# Designing a minibinder against an Actinomycetes aldolase

The target is bifunctional 4-hydroxy-2-oxoglutarate aldolase/2-dehydro-3-deoxy-phosphogluconate aldolase from Actinomycetes.

Target sequence: MGVGTVTTVDQARAALDGGADFLVTPTTNLDVIATAVRAGVPIYPGGFTPTELWNGWNAGATAVKLFPASVVGPEYIAHLRGPFPDIQVVPSGGVSIEDVPVWIAAGAAAVSLGGPLIGDALRGGDLGQLAERCRRLAGVVAEPAVA

Starting binder: SKEAFERLMKVMKVIMEAFADNDNARRYVAQIAKAIDLFEKLYDASDDPKKREKLEKEYGPGVVKFYFNALRNPEDFLEFFVIFFLFASKNKNQ

This is the structural model for those sequences.
């Protein structure tokens, strides 16, 4: 099970003791990251500036979550990789389904979508349209089986 | 409410089924399936402190707390939970 919204070491410890398969944090908290790294559990800390993202990456994050990604765009990854060639980035916030291939081509390790995928589905929206958006996303993120 | 819970389950199942045959989403589909199972158990346990305590022993109180909060705020959860398509990225990231 993945666990999100972890902001303290105590919360991280409780999730890890419960067998969390990965952690996602909204902030770059070095003590939380160190806790997950010592446990051998993937962690995806949030950040925006090069310093925040580097601090998370350098602390051992599996990938750093760039939020909000739509404010900067996919070329931001190339800029980060100038000084930090191996940094792994997951864009989050304002990423549309159509943007996913552009972010992947820019070197994103994964992508994170919320609102553009879910839409109004929890508020009575048509589940058939949700299924169509999901199928469209599945089509653009499919890595061909040949890889 | 029961309607809200059932809607969340329907939404999550639609998402899971849409990615069911996608090799690159295999870990994500597995996480969706685990989340659905836990949500059903937590909903069943909502009026039973012993069932809740049992879930806390099985999953840990941190996981249980996170998923209970998700039931109360499903849009926030789905915006957060949706989606690490963690590409196994051609094995270059190891």

All structures and binding changes here are computed predictions, not laboratory measurements.

## The binder's C-terminal loop and nearby helices

What does E58R+Y59F+F87H+K90F do to the starting binder? F87 rests on target A110, Y59 grazes target G18 and G19, and the other two lack stable contacts.

Prediction: The variant is neutral, so the starting binder remains the template, the best design so far. F59 reaches target M1, while H87 loses A110.

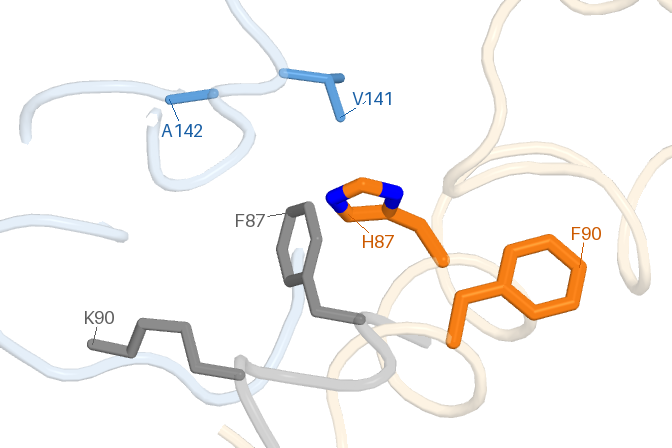
F87H and K90F near target V141 and A142, with the old binder overlaid on the new pose, old side chains gray, new ones orange and target residues blue. The close-ups each come from a single predicted structure, whose polar contacts are dashed; a bond that most other predictions lack is treated as absent in the text.

How does V82Y fare? This loop valine lies against target L113 and L117 and shares a backbone hydrogen bond with L113.

Prediction: The ranking holds. Y82 keeps no lasting contact, suggesting that the valine's interactions are dispensable here.

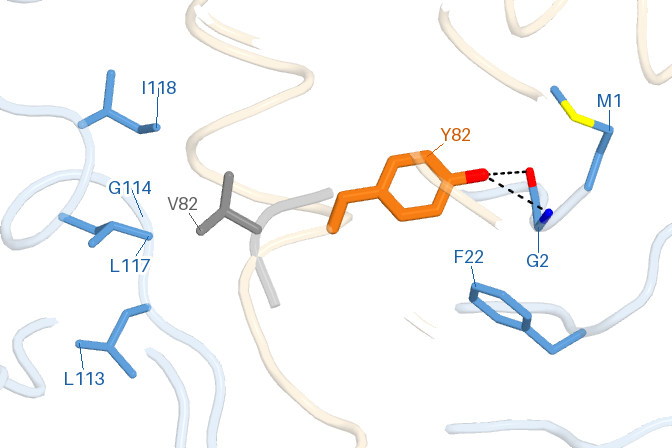
V82Y with target L113, G114 and L117.

What about F84L, which replaces a loop ring lying against target F22 and Y44?

Prediction: This substitution is neutral. L84 meets target L137 and hydrogen-bonds backbone to backbone with V111, perhaps trading one foothold for an equivalent one.

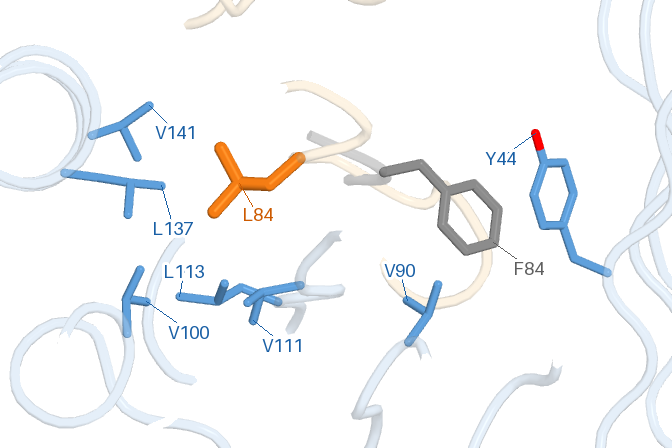
F84L with target Y44, V111 and L137.

What follows from F66H+F80T+L86M+K90E? F66 in helix 4 and F80 in helix 5 cover target V3 and G4, with F80 also reaching V24. L86 touches target A110, and K90 has no regular partner.

Prediction: The variant ranks about level. H66 preserves the ring's packing and hydrogen-bonds to the G4 backbone, possibly offsetting the sparser contacts of T80 and M86.

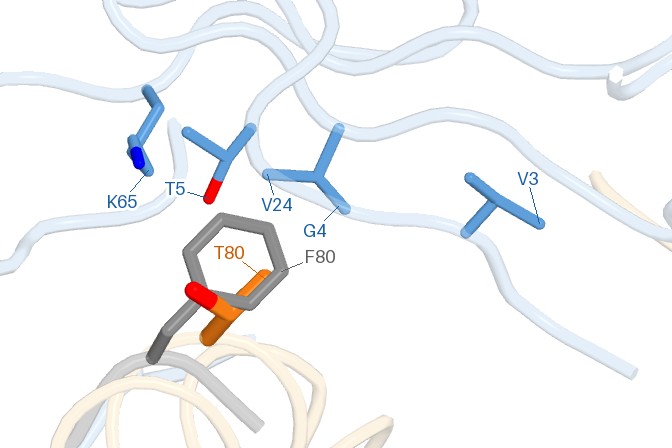
F80T with target V3, G4 and V24.

Does K34R matter? The helix 2 lysine touches target M1 and forms a salt bridge with target D21.

Prediction: The modelled interface is about as good. R34 keeps M1 but not the salt bridge, which therefore seems to contribute little.

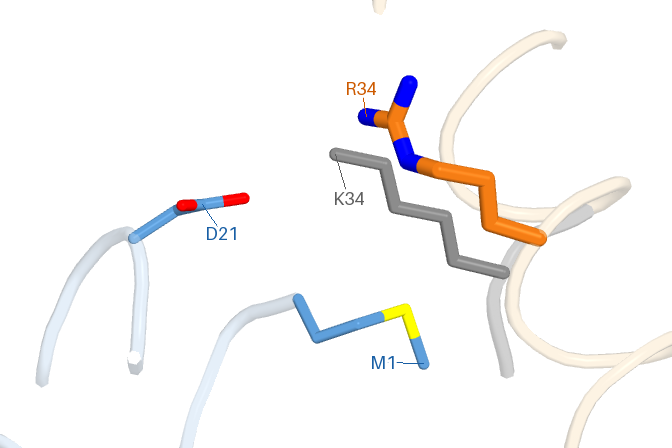
K34R with target M1 and D21.

## The helical binding face

What happens with V11R+Y67R+L78R+F87P? V11 in helix 1 sits against target A121, L122 and L130, and L78 in helix 5 against I118 and L122. Y67 contacts target M1 and G2, and F87 contacts A110.

Prediction: The variant ranks far lower, and no reliable binding pose emerges. Charged arginines probably suit these largely hydrophobic patches poorly, though no single substitution can be blamed.

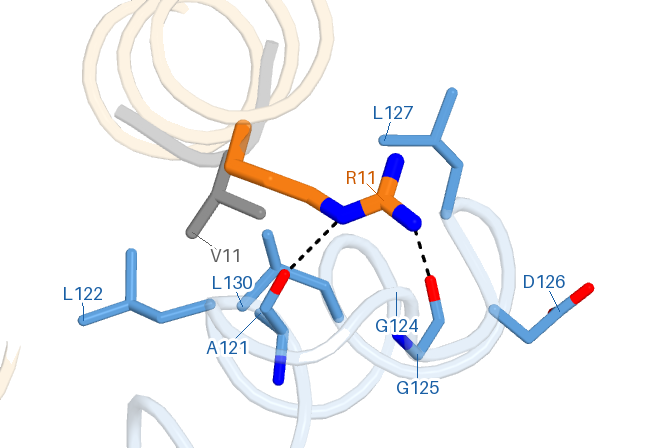
V11R with target A121, L122 and L130.

What is the effect of G62F? This helix 4 glycine only brushes target A14 and A15.

Prediction: The modelled interface improves, and the variant becomes the template. F62 nestles against target V3, V6, Q11, A14 and A15. The ring likely buries nonpolar surface that glycine leaves uncovered, and removing a glycine may also steady the helix.

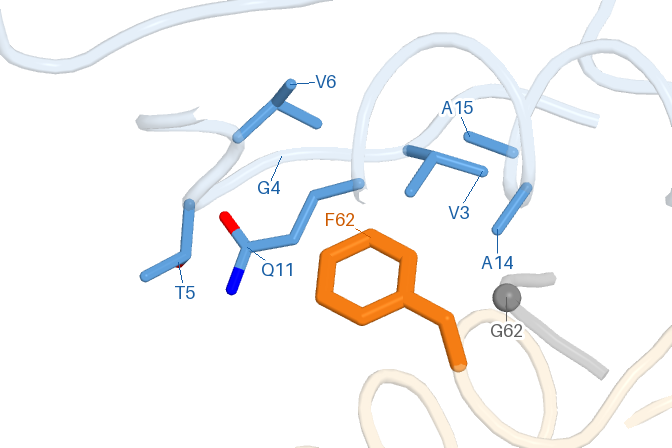
G62F with target V3, V6, Q11, A14 and A15.

How does Y59D+P74G+F80Y+N91L compare? Y59 now touches target M1, P74 meets L122, F80 covers V3, G4 and V24, and N91 skims Q88.

Prediction: It is strongly deleterious. The binder shifts, and although L91 finds target Y44 and A109, the other three new residues make little or no contact. Lost hydrophobic packing is a plausible cause.

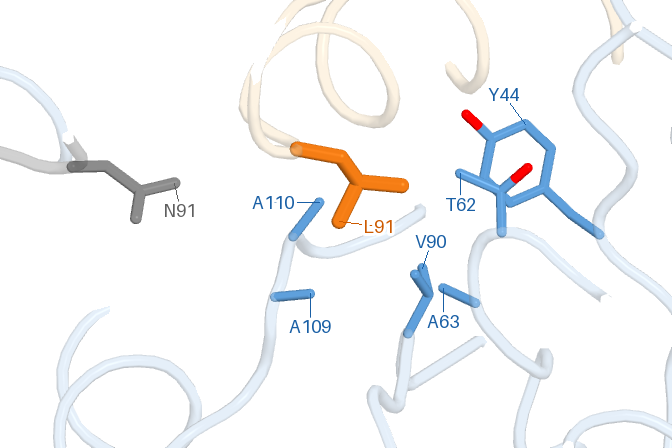
N91L near target Y44 and A109, with the old binder overlaid on the new pose.

## Helices 4 and 5 and the adjoining loop

Where does K65Q+P74V+L86V+A88S rank? P74 leans on target L122, L86 lightly touches A109 and A110, and binder K65 and A88 have no persistent partners.

Prediction: It ranks higher and becomes the template. In a shifted pose, V86 fits among target I104, A110 and V141 and makes a backbone hydrogen bond with A109, while V74 makes only glancing contact. Valine favors extended backbones and may help seat the loop, but its share of the gain is not isolated.

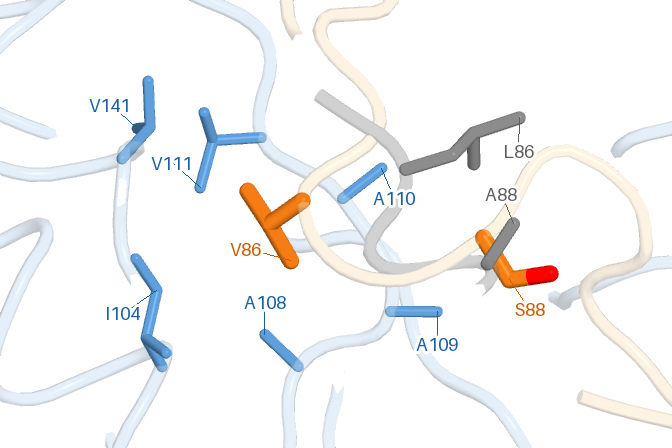
L86V and A88S with target I104, A109, A110 and V141.

What does F66R do, replacing the ring over target V3 and G4?

Prediction: The modelled interface deteriorates sharply. R66 hydrogen-bonds to the target T5 backbone, but the pose moves and binder F62 loses target V3. Since histidine was tolerated in an earlier combination, this spot probably prefers a flat ring to a long, charged chain.

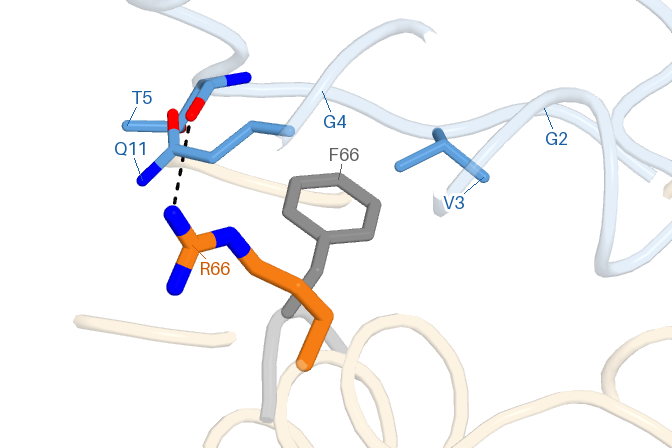
F66R with target V3, G4 and T5.

What comes of E75S+F81L+F85Q+F87W? E75 touches target I118 and forms a salt bridge with R123. In the current pose, F81 covers target G4 and V24, F85 meets Y44 and A110, and F87 reaches A145 and V146.

Prediction: The variant ranks lower. L81 makes a backbone hydrogen bond to target S112, while S75, Q85 and W87 merely graze the surface. The lost aromatic packing, the lost salt bridge or both could be responsible.

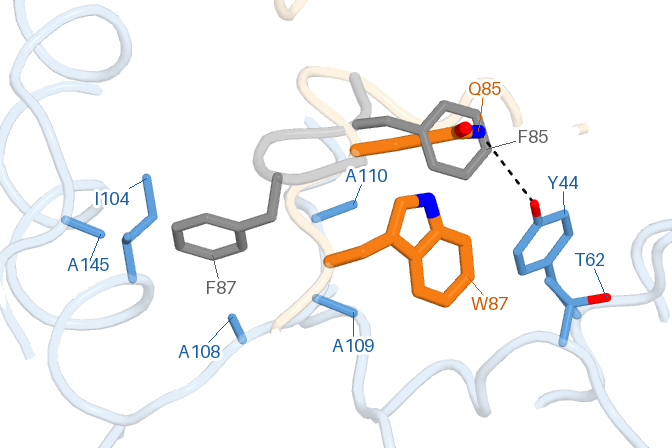
F87W and F85Q with target Y44, A109, A110 and A145.

How is L78Q received? The leucine presses on target I118, and its backbone hydrogen-bonds to S112.

Prediction: The substitution is strongly deleterious. Q78 only skims target G114 and G115, and the binder shifts. A polar amide is probably a poor partner for I118, consistent with the drop for the variant containing L78R.

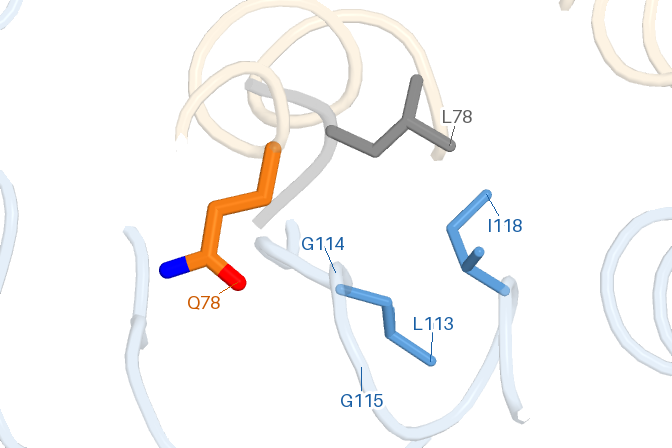
L78Q with target G114, G115 and I118.

## Around the rim of the interface

What changes with L38M+F81Y+I83T+F84L? L38 brushes target M1, F81 covers G4 and V24, and I83 meets Y44. F84 now lies against target V111, L137 and V141, with a backbone hydrogen bond to V111.

Prediction: The net effect is neutral. L84 preserves those interactions, suggesting that leucine is hydrophobic enough. M38 settles on target M1 and Y81 hydrogen-bonds to T5, while T83 loses Y44.

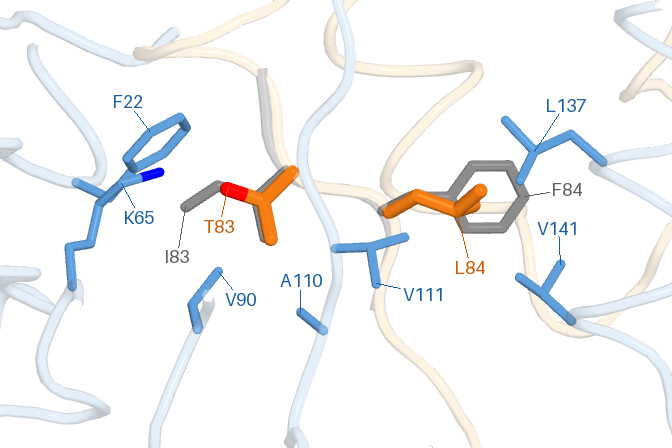
F84L and I83T with target V111, L137 and V141.

How does L8M+F66R+E75D+K92R perform? L8 touches target L122, F66 covers V3 and G4, E75 engages I118 and R123, and K92 has no stable contact.

Prediction: It ranks much lower, with a displaced pose. M8 keeps L122, R92 brushes target T62, and the shorter D75 loses both partners. F66R, already strongly deleterious alone, could account for the drop.

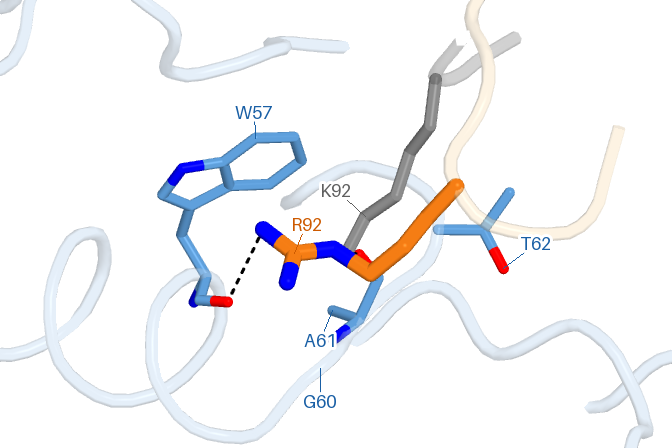
K92R with target W57, G60, A61 and T62.

Does Q94E make a difference? The binder's terminal glutamine has no lasting contact with the target.

Prediction: The ranking is essentially unchanged. E94 also stays clear of the target, so its charge probably has little to act on.

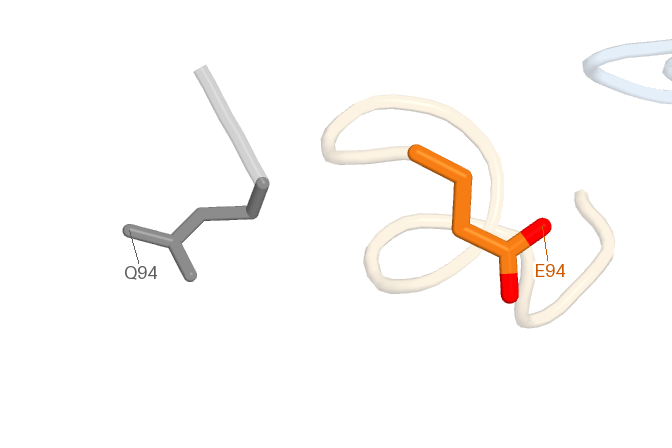
Q94E with the old binder overlaid on the new pose and no target residue close enough to draw.

What does F81Y do by itself to the ring over target G4 and V24?

Prediction: It is neutral, and the template stands. Y81 keeps that packing and hydrogen-bonds to target T5, but binder L78 and V82 lose backbone bonds to target S112, perhaps cancelling the gain.

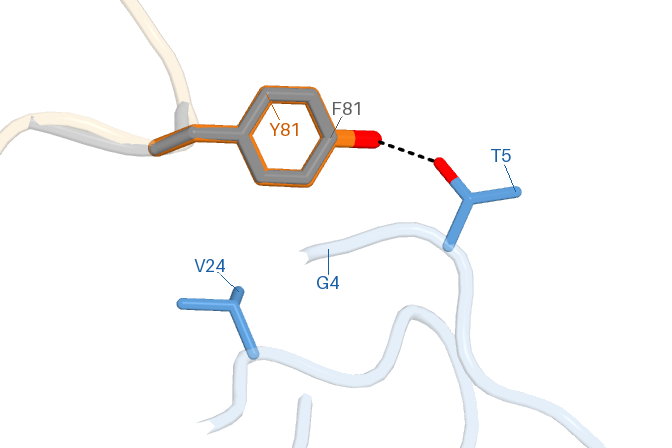
F81Y with target G4, T5 and V24.

## What the target wants

The best design carries G62F+K65Q+P74V+L86V+A88S and ranks far higher than the start, with a confidently predicted interface.

Final binder: SKEAFERLMKVMKVIMEAFADNDNARRYVAQIAKAIDLFEKLYDASDDPKKREKLEKEYGPFVVQFYFNALRNVEDFLEFFVIFFVFSSKNKNQ

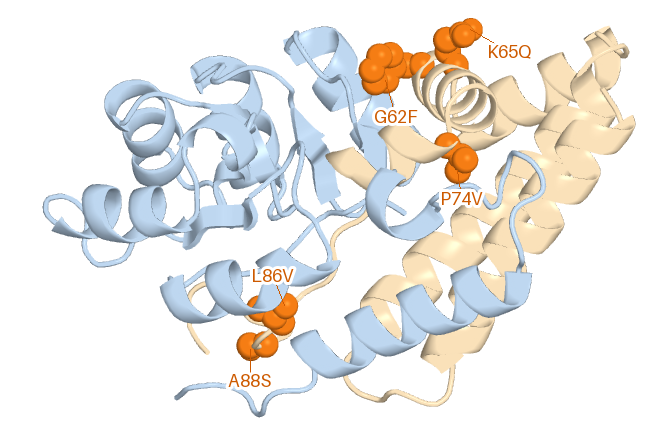
The final complex, with the target pale blue, the binder pale orange and side chains that differ from the start as orange spheres.

The predictions favor broad hydrophobic coverage. Single substitutions give the clearest evidence: phenylalanine at binder position 62 beside target V3, V6 and A15, a ring at 66 over V3 and G4, and leucine at 78 against I118.

Other preferences are less certain. Binder V11, V14, I15 and F19 cover the target surface around L130 and C134, and E75 pairs with target R123. The binder's loop hydrogen-bonds to the target backbone at A109 and V111, accepting phenylalanine or leucine at 84 and apparently suiting valine at 86. Position 81 takes phenylalanine or tyrosine.

The predictions argue against arginine at 66, glutamine at 78 and stripping several hydrophobic contacts at once. Extra hydrogen bonds do not reliably repay lost packing, and changes at binder positions 34 and 94 offer little.